User: My target is a bacterial rubrerythrin diiron-binding domain-containing protein: MNTAAGRPGGHAMSEAKKQEMIKAIKDAIMVEIKGQQLYHHAATQTTDPQAKAMFEMLARDEDDHVRILMVQYKSLMEDGAINLDDVHPAEVDHGSQGVISDDFKKSIKRGEFEMAIIGIGCDLENKAIAYYKKHAAKTEDPDLKQLFTWLVEWEDGHLAQLMELERIYQDAYWADQGFSPM

My starting nanobody is: EVQLVESGGGLVQAGGSLRLSCAASGFTFRLSSFGWYRQAPGKQRVVVASITGDGSTSYSNSVKGRFTISRDNAKNTVYLQMNSLKPEDTAVYYCAKLRPGGYIYNLSAVSYWGQGTQVTVSS

The two are predicted to dock like this:
Amino acid sequence: MNTAAGRPGGHAMSEAKKQEMIKAIKDAIMVEIKGQQLYHHAATQTTDPQAKAMFEMLARDEDDHVRILMVQYKSLMEDGAINLDDVHPAEVDHGSQGVISDDFKKSIKRGEFEMAIIGIGCDLENKAIAYYKKHAAKTEDPDLKQLFTWLVEWEDGHLAQLMELERIYQDAYWADQGFSPM
Amino acid sequence: EVQLVESGGGLVQAGGSLRLSCAASGFTFRLSSFGWYRQAPGKQRVVVASITGDGSTSYSNSVKGRFTISRDNAKNTVYLQMNSLKPEDTAVYYCAKLRPGGYIYNLSAVSYWGQGTQVTVSS
Repeated sequence: MNTAAGRPGGHAMSEAKKQEMIKAIKDAIMVEIKGQQLYHHAATQTTDPQAKAMFEMLARDEDDHVRILMVQYKSLMEDGAINLDDVHPAEVDHGSQGVISDDFKKSIKRGEFEMAIIGIGCDLENKAIAYYKKHAAKTEDPDLKQLFTWLVEWEDGHLAQLMELERIYQDAYWADQGFSPM
Repeated sequence: EVQLVESGGGLVQAGGSLRLSCAASGFTFRLSSFGWYRQAPGKQRVVVASITGDGSTSYSNSVKGRFTISRDNAKNTVYLQMNSLKPEDTAVYYCAKLRPGGYIYNLSAVSYWGQGTQVTVSS
């Protein structure tokens, strides 16, 4: 049933606007792939159980971001529209993943690998936040604006978690340096 | 501005039922995850139930089988149906907007809290 030119859902758009949105989604996917690869790699390499849990959680979330964006890419290609009905995170583990305990804070030791990963991760999260904020402000499509605004909220949470872990590792690093007189 | 307004609390006899409502505004409701939390006097606030944007639900063990969380995207409202109420369910109940991807058992997963509604279950 394709009898009304550009009227399904009330958001029919020009081909130029559609291509602009497709490019924004494709560029967003490329932004997310870097974080996806970083966190998956970090999760397999770290020997710190709490850092491993954090990196695994971040990796799963980046997988969700890529999946969500790929769905929107297909929706734009096939239907000419963003489809918010399919936008949802995977069910979040209700356990201790990503929780930084007081026992962890006391037991943490040298974490040069983890600090490097966290630093790169913070840079990537800031880049993603800036990208999504810019394009949410720019787009005239209300559904794309809502999607990118929602992703900003998600990435803000990631950045906050990474910054908390960074402070913990930094505090442990400097305590170790002050305790090691030679 | 994000607002979460709870209603439906009150006094009920043990074994009775209540339905809590949470009217939400100021953000994209259908993309958001929500939770109900409760705080008994002198205790810390704990999760009761959660619901994702796609409607997937989770419950604490103490309420599983008795409480049902639901959402109505057309009305921007989250509900908690509470059946077979017990005196230990007495608490202030809070509606919470959850960060996407947050861990519901960690209160840092909550981006915004409602003001709360009192539920009192008499023996």

How does it sit on the target?

Expert: In CDR1, L31 nestles against target L84, V87, Q146 and W150, with a backbone hydrogen bond to W150. Binder R30 touches target L84 and forms a salt bridge with D85, while T28 meets target Q146. In CDR2, D54 hydrogen-bonds to target H88. In CDR3, K97 pairs with target E153, P100 rests on target W150, E153 and W154, and Y103 lies against a target loop.

Numbering is sequential along each chain, with no antibody scheme. All structures and binding outcomes here are computed predictions, with no measurements behind them.

User: Binder S111, in CDR3, only grazes target E153. Tell me plainly whether S111T helps or harms binding.

Expert: It is predicted to help, so it joins the parent sequence, the best design so far. T111 makes no steady target contact, and binder L31 loses its contact with target Q146, so the contacts don't explain the gain.

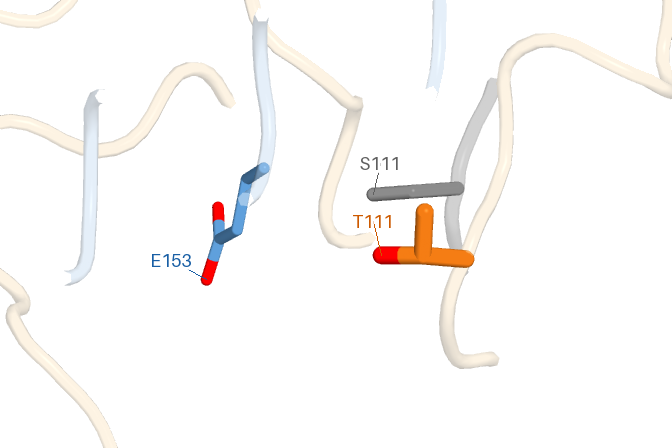
S111T near target E153, with the old side chain gray, the new one orange and the target blue. Dashes in these pictures mark polar contacts in a single prediction; the text goes by what most predictions agree on, which may be fewer bonds.

User: Binder R30 touches target L84 and pairs with D85. Does R30W weaken or strengthen binding?

Expert: It weakens predicted binding sharply, and the parent sequence keeps R30. The variant has no reliable pose. Tryptophan is bulky and uncharged, so losing the salt bridge is a likely cause.

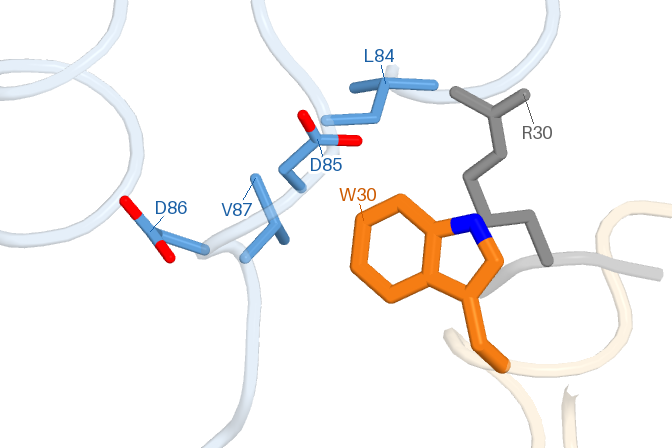
R30W beside target L84, D85, D86 and V87.

User: Binder L31 now sits against target L84, V87, L147 and W150. Does binding survive L31R intact?

Expert: No, it is predicted to weaken greatly, so L31 stays. No convincing pose emerges. This patch is hydrophobic, and burying a long, charged side chain there is probably costly.

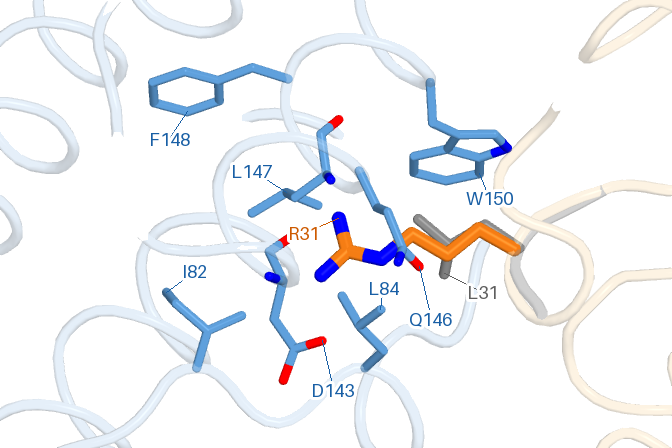
L31R laid onto the parent's pose, among target residues including L84, Q146, L147 and W150.

User: Binder Y103 lies against target H94, G95 and Q97. Is the Y103N variant worth synthesizing if my goal is tighter binding?

Expert: Likely yes. Predicted binding improves, and N103 enters the parent sequence. It hydrogen-bonds to the backbone of target G95. A small amide may suit this loop's accessible backbone better than a large ring does.

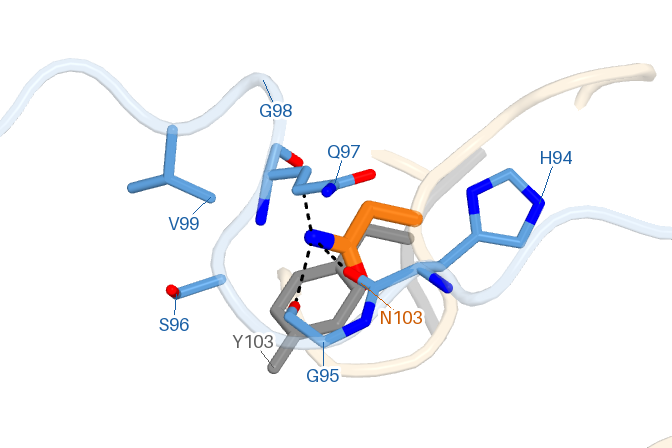
Y103N beside the target stretch from H94 to V99.

User: Binder G53, in CDR2, has no steady target contact, while R99, in CDR3, leans on target E153 and G157. Up, down, or flat: binding after G53N with R99K?

Expert: Far down in the prediction, and neither mutation is kept. There is no dependable pose to inspect, and with two changes at once, either could be responsible.

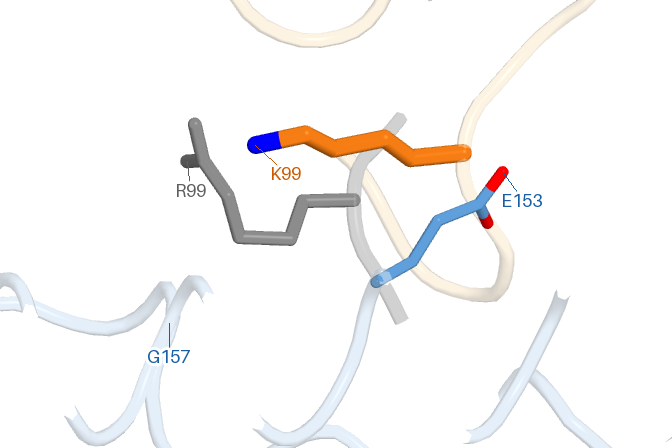
R99K near target E153 and G157.

User: How does R99K look for binding when paired with I104V? Binder R99 meets target E153 and G157, and I104 just brushes target H94.

Expert: Poor; computed binding deteriorates badly, and the parent sequence stands. Again no pose is reliable. Suspicion falls on the shared R99K, although neither pair isolates it.

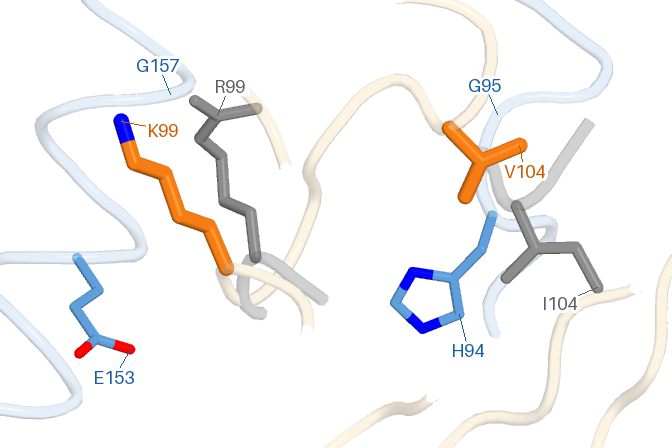
R99K and I104V with target H94, G95, E153 and G157.

User: In CDR3, P100 rests on target W150, E153 and W154, and Y105 on target H94 and G95. Tell me plainly whether P100E with Y105N helps or harms.

Expert: It harms predicted binding severely, so both are dropped. E100 still touches the two tryptophans but leaves target E153, and N105 only skims target G95 and S96. The pose shifts. Binder T28, G101 and N106 gain hydrogen bonds to target Q146, Q161 and E164, respectively, while binder D54 and S56 lose theirs to target H88 and E91.

A carboxylate may be unwelcome near acidic E153, and removing the tyrosine ring may cost packing, but the two effects can't be separated. New hydrogen bonds alone don't guarantee a better interface.

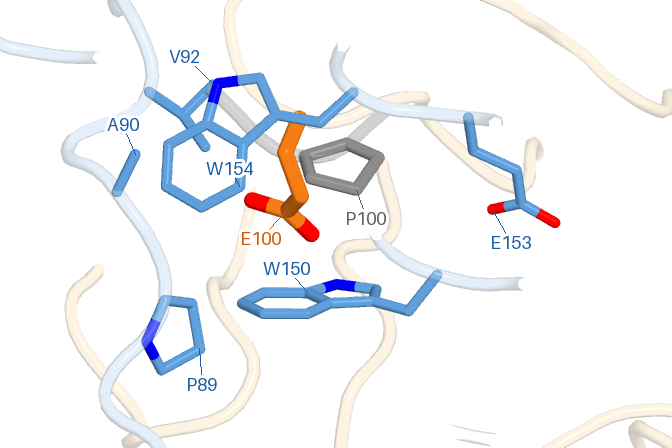
P100E among target residues including W150, E153 and W154.

User: Does R99K alone, changing the binder's contact with target E153 and G157, weaken or strengthen binding?

Expert: It weakens modelled binding greatly, so R99 remains. K99 has no steady target contact and the pose moves, costing binder D54 its packing against target H88 and binder S56 its hydrogen bond to target E91. This mutation is enough to account for both earlier pairs containing it. Since lysine keeps the charge, arginine's reach or broad, flat tip probably matters.

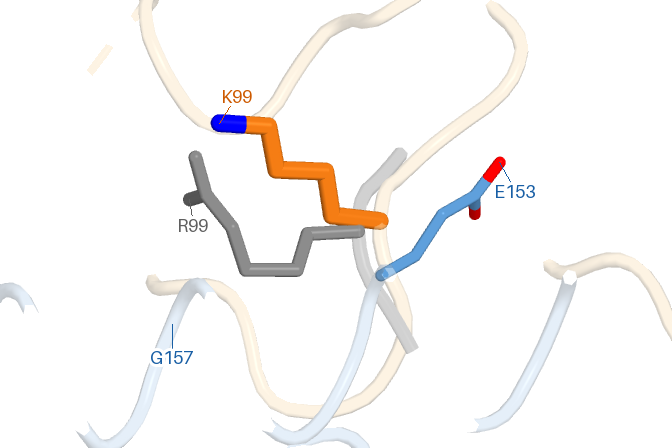
R99K on its own, with target E153 and G157.

User: Binder S33, in CDR1, has no steady contact with the target. Does binding survive S33K intact?

Expert: Yes, predicted binding is about the same, and the parent sequence stays as it is. K33 finds no steady partner either, and binder S56 loses its hydrogen bond to target E91. The longer side chain seems to be tolerated without contributing.

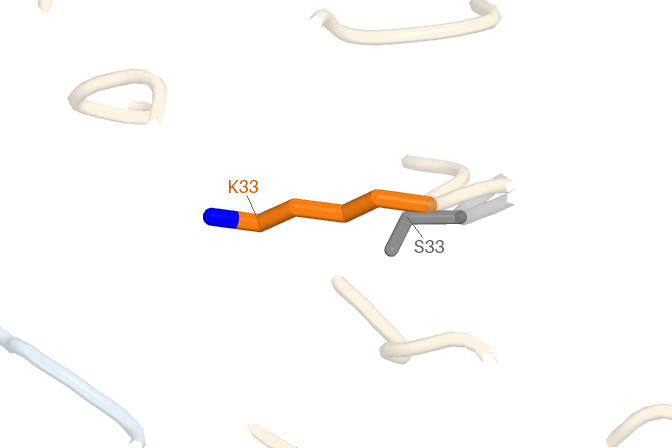
S33K, with no target residue close enough to draw.

User: Binder S56, in CDR2, hydrogen-bonds to target E91. Is S56G worth synthesizing for tighter binding?

Expert: Probably not; computed binding looks unchanged, and S56 is retained. Glycine lacks the hydroxyl and hardly reaches E91, which suggests that this hydrogen bond adds little.

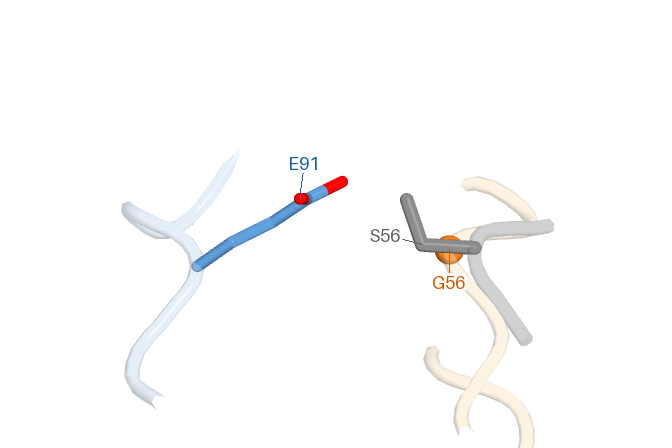
S56G beside target E91.

User: In CDR3, I104 grazes target H94, and S108 has no steady target contact. Up, down, or flat after I104V with S108A?

Expert: Predicted binding goes down, and neither is carried forward. Neither new residue holds a target contact, the pose shifts, and binder Y105 comes away from target G95. One or both original residues may help shape CDR3.

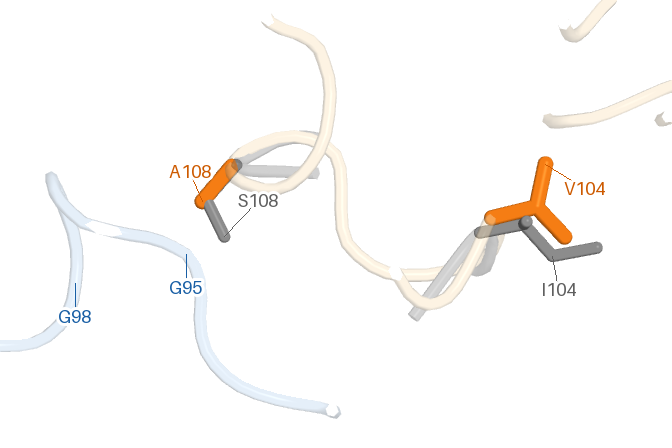
I104V and S108A near target G95 and G98, with the old binder laid onto the new pose.

User: Neither binder S33 nor L98, in CDR3, steadily touches the target. How does S33K with L98I look for binding?

Expert: Promising: predicted binding improves, and both join the parent sequence. K33 now lies against target E91 and forms a salt bridge with it. Binder S58 gains a hydrogen bond to target D93, while binder S56 loses its own to E91.

Because S33K alone changes little, I98 may adjust the loops so that the lysine reaches its partner. Without a variant carrying only L98I, its independent effect is unknown.

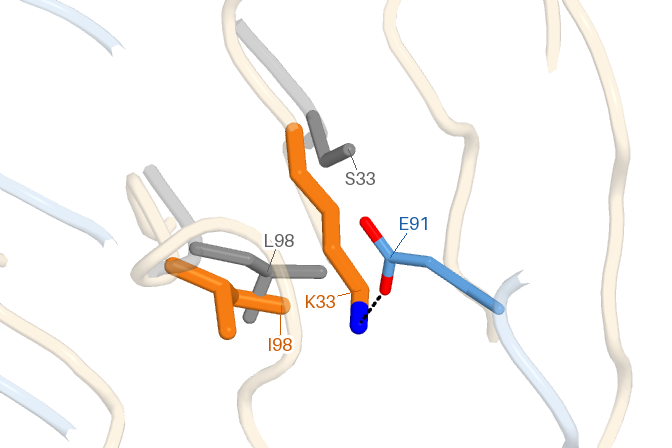
S33K and L98I with target E91.

User: Binder R30 now hydrogen-bonds to the backbone of target L84 and pairs with D85. Tell me plainly whether R30S helps or harms.

Expert: It is expected to harm binding greatly and is not kept. No trustworthy pose remains. Serine is short and neutral, so it cannot replace the salt bridge, and the earlier loss with tryptophan probably involves more than bulk.

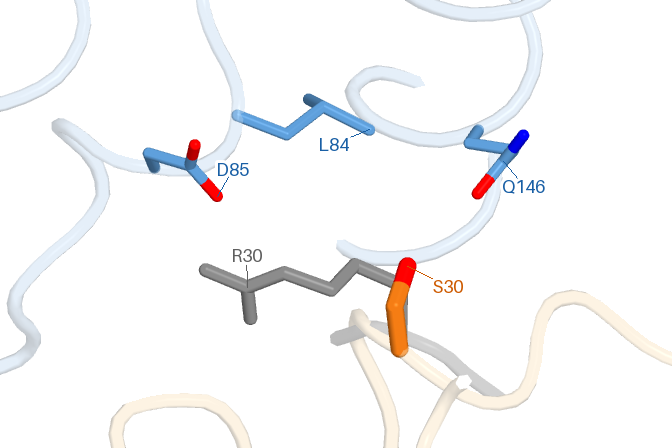
R30S laid onto the parent's pose, near target L84, D85 and Q146.

User: Does R30K, at that same contact with target L84 and D85, weaken or strengthen binding?

Expert: Neither; predicted binding is steady, and the parent sequence keeps R30. K30 gives up the backbone hydrogen bond but touches L84 and preserves the salt bridge to D85. Positive charge appears to be the main requirement here, unlike at binder position 99.

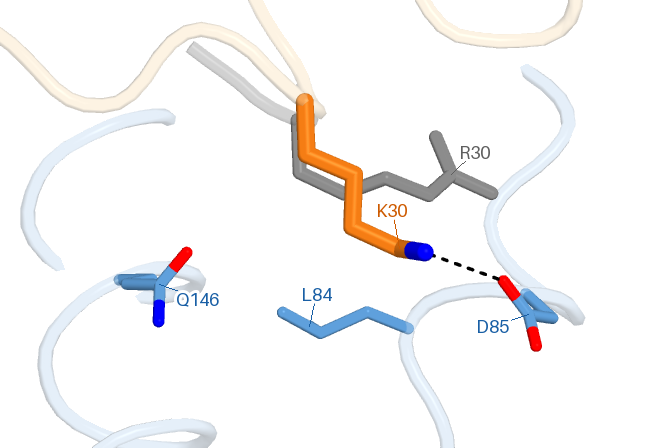
R30K near target L84, D85 and Q146.

User: Does binding survive R30H intact, given the arginine's links to target L84 and D85?

Expert: No, modelled binding weakens drastically, so R30 stays. The variant has no credible pose. Histidine is shorter and mostly uncharged at neutral pH, which fits the inference that target D85 needs a long, positive partner.

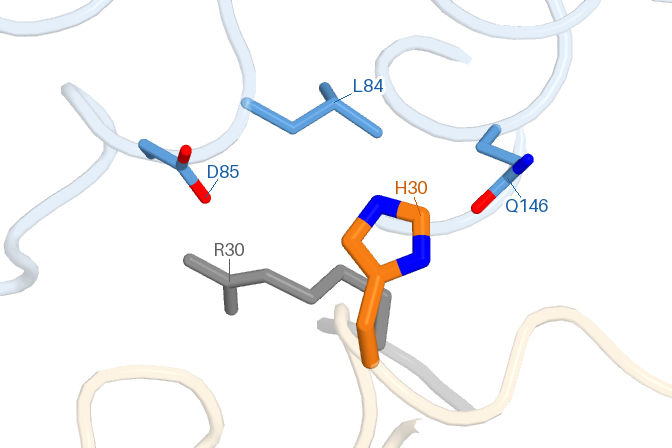
R30H laid onto the parent's pose, near target L84, D85 and Q146.

User: Which design comes out best overall?

Expert: The one carrying S33K, L98I, Y103N and S111T. It has a confidently modelled interface and is predicted to bind far better than the start.

Its sequence is: EVQLVESGGGLVQAGGSLRLSCAASGFTFRLSKFGWYRQAPGKQRVVVASITGDGSTSYSNSVKGRFTISRDNAKNTVYLQMNSLKPEDTAVYYCAKIRPGGNIYNLSAVTYWGQGTQVTVSS

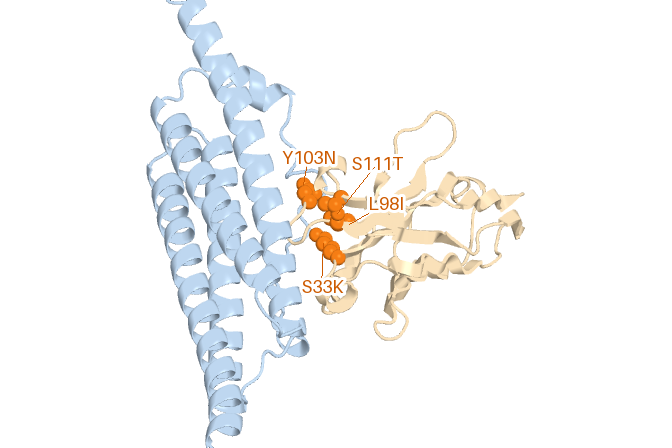
The whole final complex, with the target pale blue, the binder pale orange and the side chains that differ from the start as orange spheres.

User: What does this target want from a binder?

Expert: The predictions favor hydrophobic contacts around target W150, flanked by positive charges. Binder L31 covers target L84, V87 and W150, while binder P100 rests against W150 and W154. Target D85 favors arginine or lysine at binder position 30. Target E153 pairs with binder K97, and target E91 with binder K33 when I98 accompanies it.

Along the target's loop, the favored design has binder D54 hydrogen-bonding to H88, S58 to D93 and the G101 backbone to E91, with binder Y105 against G95 and S96. The predictions also prefer arginine over lysine at binder position 99, asparagine over tyrosine at 103 and threonine over serine at 111, although none is among the final design's main contacts.

They argue against neutral replacements at binder position 30, arginine at 31, and the pairs P100E with Y105N and I104V with S108A. Even conservative mutations in CDR3 call for care, since they can shift the pose and reduce predicted binding.